Designing a minibinder against a ribosomal subunit interface protein

A lone cysteine, set on a strand between an arginine and a leucine, marks the surface we are going to look at. It belongs to our target, the ribosomal subunit interface protein of an unclassified Hyphomonas, or possibly one domain of that protein.

Here is the target: MHIQINTDENVEGSEELSAHISTEIHTRLDRYSEHISRIEVHLSDGNADKSGAHDKRCLIEARIEGRQPEVASDEADTLEGAWSGAAKKLQHVLETTLGKRNHVKGAETIRTGEL

And here is the starting minibinder, 89 residues long: SDEDEREAERYKRRIRRVARQARRAIRNGDPEADALMRELTDLFFDFAQIARDGDIDDIPIIREVMSWIARRFRTAYRLYKAAKRRAAQ

Computed backbone of the complex, before any changes:
Amino acid sequence: MHIQINTDENVEGSEELSAHISTEIHTRLDRYSEHISRIEVHLSDGNADKSGAHDKRCLIEARIEGRQPEVASDEADTLEGAWSGAAKKLQHVLETTLGKRNHVKGAETIRTGEL
Amino acid sequence: SDEDEREAERYKRRIRRVARQARRAIRNGDPEADALMRELTDLFFDFAQIARDGDIDDIPIIREVMSWIARRFRTAYRLYKAAKRRAAQ
């Protein structure tokens, strides 16, 4: 499972941040790692001048062997909130599509708002 | 629903147009490339917000559109990064 972390110029990116995100994603998605060929994480700062919350943004694309890619995203007040929230949503999507397909009730529902 | 499908198609068309403009600006060295990539990012998260607000609630449509947009963004983003790398030489 290859993890690519991309940040725009306005995001305070570092090797330390990239390693932290990669480790956390590996921890969350380890059980699906045989099915995932690549994960691409995009971090951006939407508009620091906008009033209100949630100006940090994260999009995560998981490329799954033999299947359509799955995508999750989140927005938060902090970079960690954005990427952590996106990773959690992606984990839920993968649990629904990959982790539960082997049970009678597997793949039944993804609730509105989880994407 | 027919209404969700029509709204999804409007977003797809807009994103296709902006992604094409971004790729053209990148190839031409046009300074508008930065603004167009930002607009492409904004369109993705605008659609994600519409889905969270429940204005479109057809889950298969939402997943299809999110995946379709992410692919367009990824393609444009790779060209953008490659062009930035070349300009720095």
């Amino acid at each position: 499972m290859h993890i690519q972390i991309n940040t725009d110029e306005n995001v305070e990116g570092s090797e330390e941040l990239s390693a932290h995100i990669s480790t956390e994603i590996h921890t969350r998605l380890d059980r699906y790692s045989e099915h995932i060929s690549r994960i691409e994480v995009h971090l951006s700062d939407g508009n620091a001048d906008k009033s209100g919350a949630h100006d940090k943004r994260c999009l995560i694309e998981a490329r799954i062997e033999g299947r359509q890619p799955e995508v999750a995203s989140d927005e938060a007040d902090t970079l960690e909130g954005a990427w952590s929230g996106a990773a959690k949503k992606l984990q839920h999507v993968l649990e629904t599509t990959l982790g539960k397909r082997n049970h009678v009730k597997g793949a039944e529902t993804i609730r509105t708002g989880e994407l | 629903s027919d209404e969700d499908e029509r709204e999804a198609e409007r977003y797809k068309r807009r994103i296709r147009r902006v992604a094409r403009q971004a790729r053209r600006a990148i190839r031409n060295g046009d300074p508008e490339a930065d603004a167009l990539m930002r607009e492409l990012t904004d369109l993705f998260f605008d659609f994600a917000q519409i889905a969270r607000d429940g204005d479109i609630d057809d889950i298969p449509i939402i997943r299809e559109v999110m995946s379709w947009i992410a692919r367009r963004f990824r393609t444009a983003y790779r060209l953008y990064k490659a062009a930035k790398r070349r300009a720095a030489q």

Every structure and outcome here was computed, and no affinity was measured.

In the starting model, the binder laid its second and third helices across the target's strands. From helix 2, Phe44 and Phe45 covered the region around the target's Cys58 and Leu59, while Asp42 paired with the target's Arg57. From helix 3, Phe73 and Tyr77 met the target's His42. Each variant was built on, and compared with, the best binder so far, which I'll call the parent.

Variant 1. We begin with F45P+A70P. The binder's Phe45 lay against the target's Arg57, Cys58, Leu59, Ser73 and Glu75, and Ala70, in helix 3, rested on the target's Val71. The predicted grip of this variant loosened greatly. It could not be placed on the target with confidence. Proline lacks the backbone hydrogen that a helix needs, so both helices may have been distorted, although we cannot separate that from the loss of the aromatic ring.

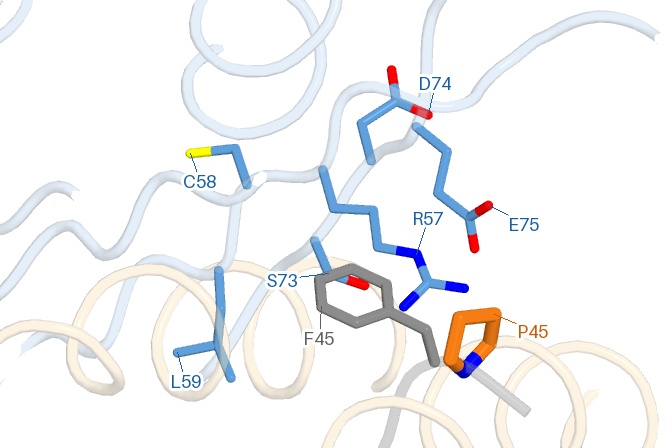
F45P, laid onto the parent's pose, with the old side chain gray, the new one orange and target residues, including Arg57, Cys58 and Leu59, blue. Each close-up shows one of several predicted models, with close polar atoms joined by dashes; the discussion ignores those that don't recur across predictions.

Variant 2. F45Y+R78W changed that same phenylalanine along with Arg78 of helix 3, which formed a salt bridge with the target's Glu40 but sat near the target's Arg38 and Arg63. Introducing the pair kept predicted affinity about the same, and the parent stayed. Tyr45 retained most of the packing and hydrogen-bonded to the target backbone at Cys58 and Leu59. Trp78 only grazed Glu40, and the binder's Phe44 left the target's Val71. Gains and losses may have cancelled.

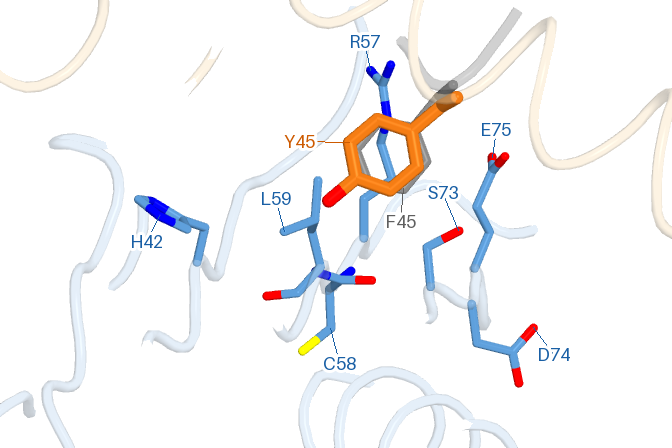
F45Y among target residues including His42, Arg57, Cys58 and Leu59.

Variant 3. Q49M replaced a helix 2 glutamine that had no lasting contact with the target. Placed in the parent, it seemed unfavorable to predicted binding. Met49 packed against the target's Glu75, and the binder's Tyr77 gained a hydrogen bond to the backbone of the target's Thr7. Those added contacts do not explain the decline.

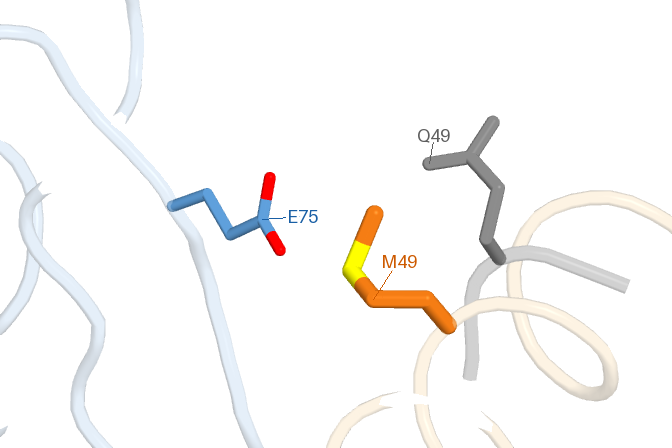
Q49M beside the target's Glu75.

Variant 4. M66H altered a helix 3 methionine that brushed the target's Val71 and Ser73. The modelled grip loosened, and no reliable arrangement of the complex emerged. Perhaps a rigid, polar ring suited the neighborhood of that valine less well than a flexible, nonpolar chain did.

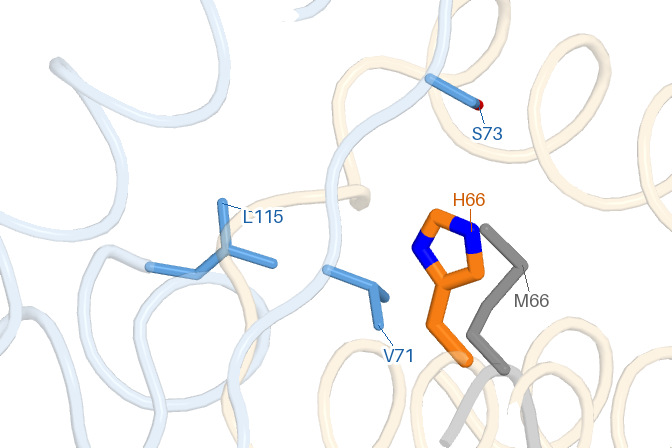
M66H with the target's Val71, Ser73 and Leu115.

Variant 5. Next came F44W+I59Y. The binder's Phe44 sat against the target's Leu59, Val71 and Ser73, and its loop residue Ile59 touched the target's Ile110 and Thr112. Introducing these substitutions sharply lowered predicted affinity and left the binder's position uncertain. Either larger side chain might have crowded the interface, but neither was tried alone.

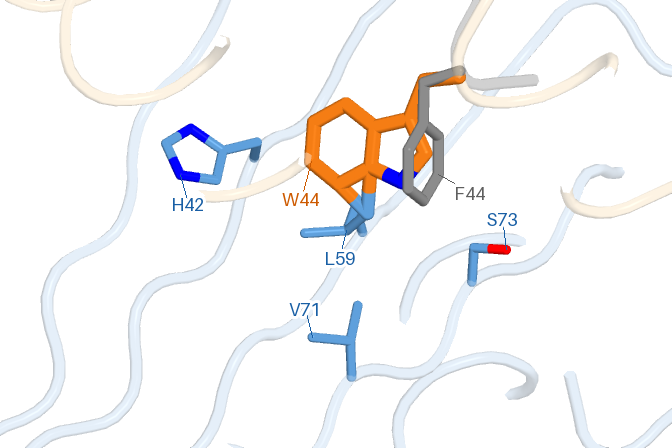
F44W with the target's His42, Leu59, Val71 and Ser73.

Variant 6. F73W enlarged the helix 3 ring that leaned on the target's His42. The substitution appeared unfavorable to computed binding. There was no trustworthy pose to inspect, so I can only suggest that tryptophan was too bulky for the space phenylalanine had filled.

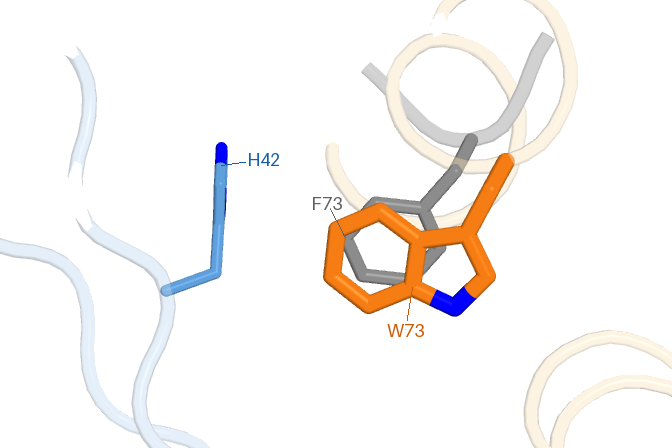
F73W next to the target's His42.

Variant 7. S67A removed the hydroxyl from a helix 3 serine that just reached the target's Pro69 and Val71. The predicted grip tightened greatly, and this variant became the parent. Ala67 settled against Pro69. On helix 2, Phe45 traded the target's Ser73 for its Ser44, Arg52 hydrogen-bonded to that Ser73, and Phe44 lost the target's Val71. Alanine favors helices and can meet a proline ring without burying a polar group, and either property could have helped.

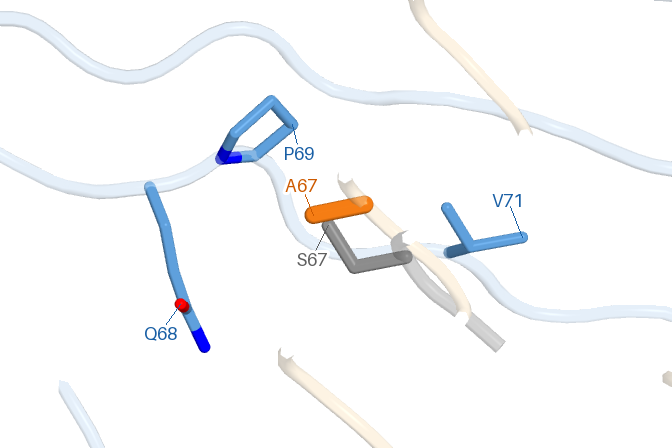
S67A facing the target's Gln68, Pro69 and Val71.

Variant 8. Q49M was now made in the Ala67 parent, where Gln49 lightly touched the target's Glu75. Introducing it lowered predicted affinity. Met49 packed against Glu75, while the binder's Arg52 lost its hydrogen bond to the target's Ser73. A nonpolar contact with an acidic residue may have been poor compensation.

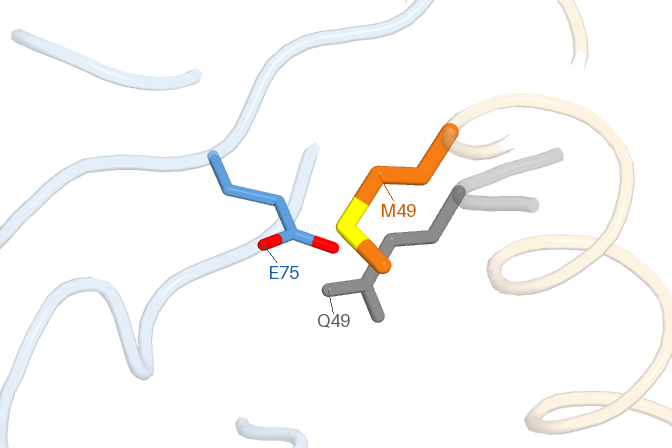
Q49M and the target's Glu75.

Variant 9. A48T changed a helix 2 alanine that skimmed the target's Leu59 and Ser73. In the parent it seemed favorable to predicted binding, and it was carried forward. Thr48 lay along the target's Val71, Ala72 and Ser73. The binder's Phe44 regained Val71, and its Phe45 shifted from the target's Ser44 to Ser73 and Asp74. The binder's Arg52 let go of the target's Ser73 and Glu75. The slightly larger side chain probably filled a gap along the strand, outweighing those lost polar contacts.

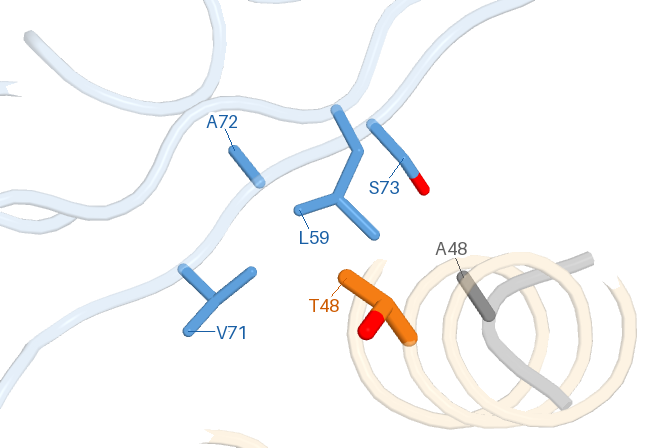
A48T with the target's Leu59, Val71, Ala72 and Ser73.

Variant 10. Q49M was then made with Thr48 in place and Gln49 grazing the target's Ser73, Asp74, Glu75 and Lys89. The predicted grip neither tightened nor loosened appreciably, so the parent was kept. Met49 packed along the target from Ser73 to Glu75, and the binder backbone at positions 45 and 49 hydrogen-bonded to Ser73. That broader contact may have offset methionine's earlier cost, which suggests that a substitution's effect can depend on its neighbors.

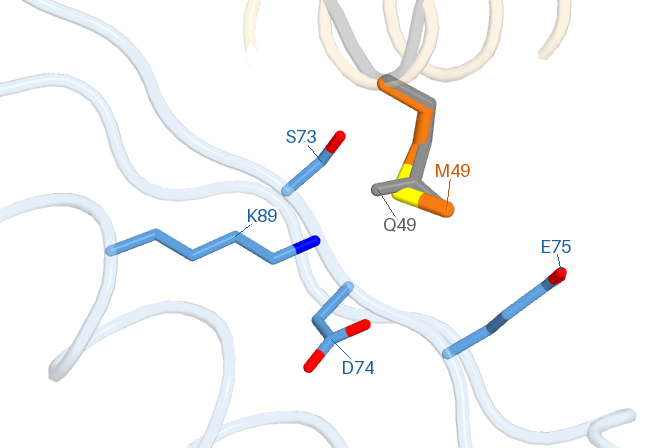
Q49M with the target's Ser73, Asp74, Glu75 and Lys89.

Variant 11. R38S shortened a helix 2 arginine that formed a salt bridge with the target's Asp8 and hydrogen-bonded to the backbone of the target's Asp45. Introducing it lowered the expected affinity. Ser38 made no persistent contact, presumably because it had neither the reach nor the charge to engage this acidic edge of the site.

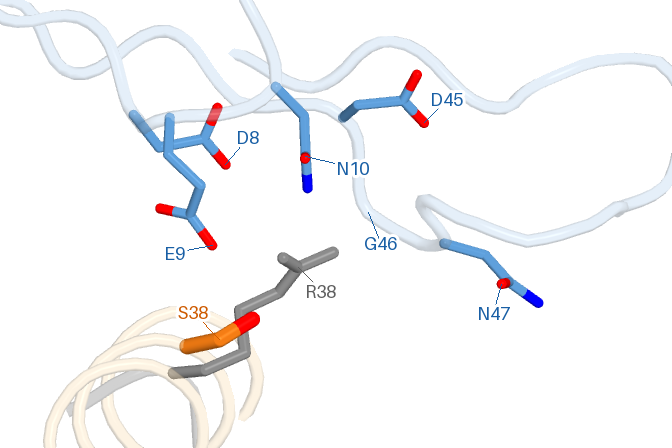
R38S with target residues including Asp8, Glu9 and Asp45.

Variant 12. N28R+F45H changed Asn28, a helix 1 residue with no stable target contact, and Phe45, which covered the target's Arg57 to Leu59 and Ser73 to Glu75. The combination seemed unfavorable to modelled binding. Arg28 found no partner either, and His45 kept only the target's Arg57, Ser73 and Asp74. The smaller, more polar ring is the likelier cause, though the pairing leaves that unproven.

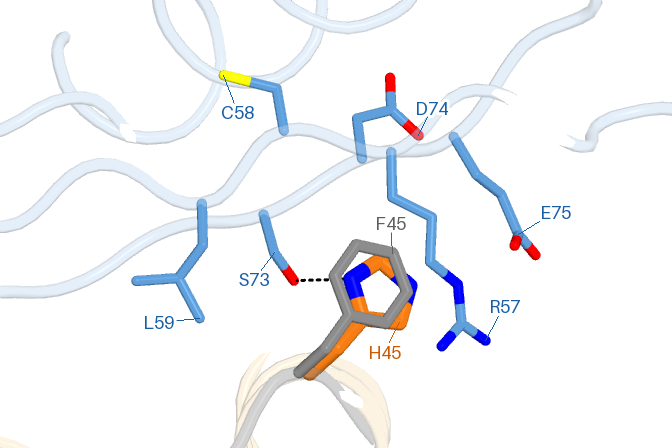
F45H with the target's Arg57 to Leu59 and Ser73 to Glu75.

Variant 13. Now consider T41R+E64D. Thr41, in helix 2, had no regular partner, and Glu64, in helix 3, scarcely met the target's Gln68. The predicted grip tightened, and both substitutions passed into the parent. Arg41 packed against the target's Ser44 and took over the salt bridge to its Asp8 from the binder's Arg38. Asp64 hydrogen-bonded to Gln68. In addition, the binder's Met66 closed on the target's Val71, and its Tyr77 hydrogen-bonded to the target's Asn6. Either new polar link, or both, could account for the gain.

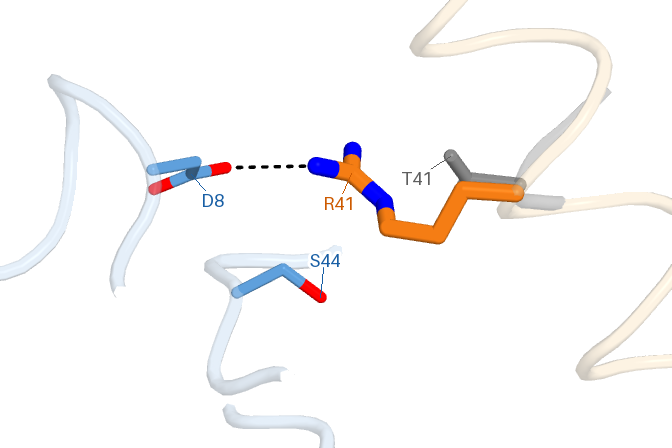
T41R with the target's Asp8 and Ser44.

Variant 14. R52Q replaced a helix 2 arginine that by now paired with the target's Glu70, hydrogen-bonded to its Val71 backbone and touched its Val93. Introducing glutamine left predicted affinity about where it was, and the parent stood. Gln52 bonded to the target's Ser73 backbone, and the binder's Lys81 to the target's Asn6. Meanwhile the binder's Gln49 and Asp53 lost their links to the target's Lys89, and Gln49 stopped packing against Ser73. This polar network apparently had more than one workable arrangement.

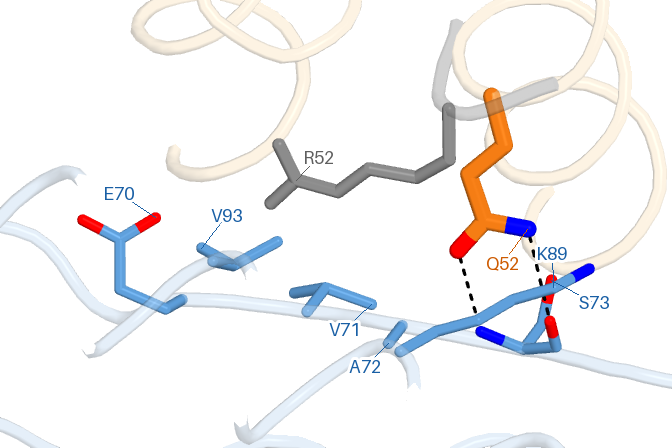
R52Q with target residues including Glu70, Val71, Ser73 and Val93.

Variant 15. M66K put a charge where the binder's Met66 lay against the target's Val71. It appeared unfavorable to predicted binding. Lys66 still touched Val71 and even hydrogen-bonded to its backbone, but the binder's Arg52 lost its contacts with the target's Glu70, Val71 and Val93. Since Arg52 had been replaceable, and histidine at 66 had also fared poorly, the simplest inference is that this position preferred a nonpolar side chain.

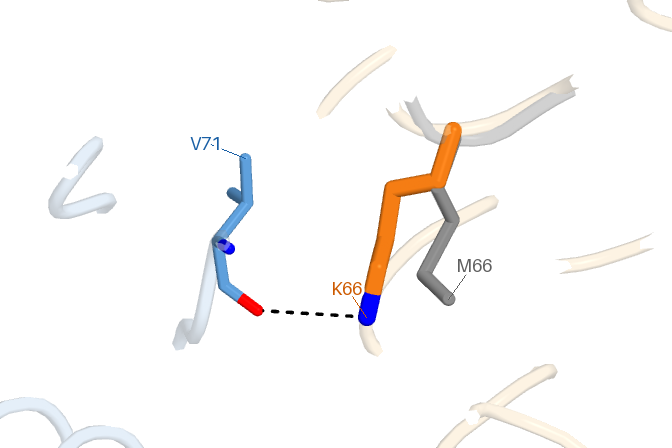
M66K beside the target's Val71.

Variant 16. In F45H+A67H, the outgoing Phe45 had touched the target's Arg57, Cys58 and Ser73 to Glu75, and Ala67 the target's Gln68 and Pro69. The computed grip loosened. His45 gave up Cys58 and Glu75, although its backbone bonded to Ser73. His67 packed against Gln68 and bonded to the Pro69 backbone. The binder's Arg71 also bonded to Gln68, while its Gln49 lost the target's Ser73 and Lys89. The new hydrogen bonds apparently did not repay the losses, but we cannot divide the blame between the histidines.

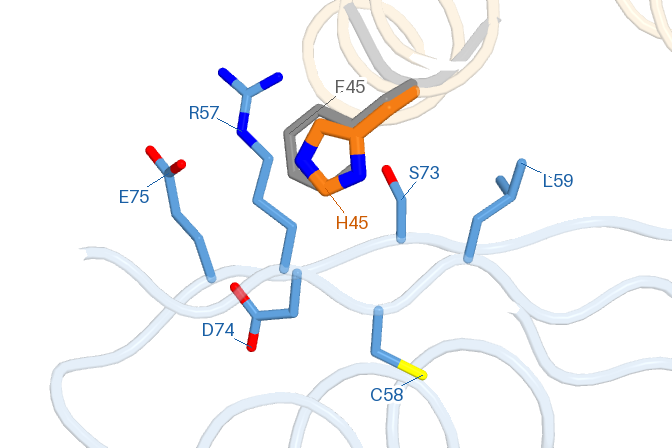
F45H among target residues including Arg57, Cys58, Ser73 and Glu75.

Variant 17. A67V enlarged the helix 3 alanine resting on the target's Gln68 and Pro69. Introducing it lowered predicted affinity. Val67 touched the same residues, but the binder's Asp64 lost its hydrogen bond to Gln68. Valine is branched and less comfortable in a helix, and it may have nudged the surfaces apart where alanine fitted closely.

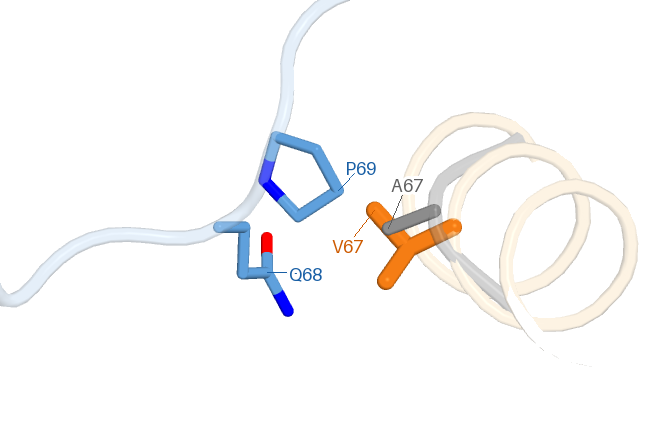
A67V with the target's Gln68 and Pro69.

The best design overall was therefore variant 13, carrying T41R+A48T+E64D+S67A. It was predicted to bind far better than the starting design, and its interface was modelled with confidence.

Here is its sequence: SDEDEREAERYKRRIRRVARQARRAIRNGDPEADALMRELRDLFFDFTQIARDGDIDDIPIIRDVMAWIARRFRTAYRLYKAAKRRAAQ

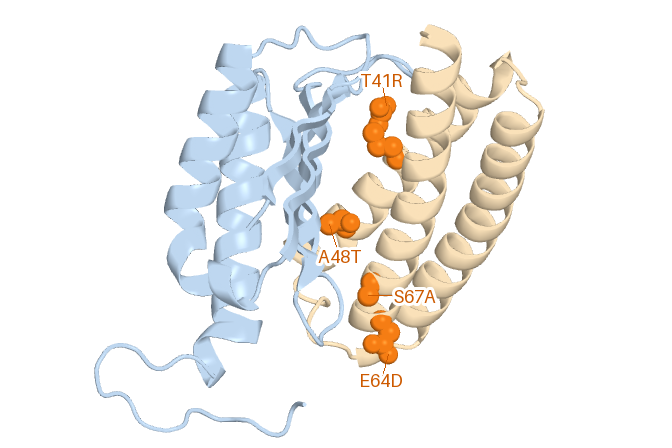
The whole final complex, with the target pale blue, the binder pale orange and the side chains that differ from the start as orange spheres.

So what does this target want from a binder? The predictions favored an aromatic core, with the binder's Phe44 on the target's Leu59 and Val71, its Phe45 across the patch around the target's Cys58, and its Phe73 and Tyr77 on the target's His42. Beside that core they favored a close fit by small side chains: alanine at binder position 67 against the target's Pro69, and threonine at 48 along the target's Val71 to Ser73. Those were the gains traceable to single substitutions. At binder position 66, nonpolar methionine did better than histidine or lysine.

Around the rim, the favored design offered complementary polar groups. Its Arg38 and Arg41 faced the target's Glu9 and Asp8, its Asp42 and Asp46 the target's Arg57, its Asp64 the target's Gln68, and its Arg74 the target's Glu61. Binder position 52 accepted arginine or glutamine, while methionine never improved on glutamine at 49.

The predictions argued against serine at binder position 38, valine at 67 and tryptophan at 73. With less certainty, because these came in pairs, they also argued against prolines in the contact helices, tryptophan at 44, and histidine at 45 or 67. On the whole, they favored keeping the phenylalanines and fitting the surrounding side chains closely to the target.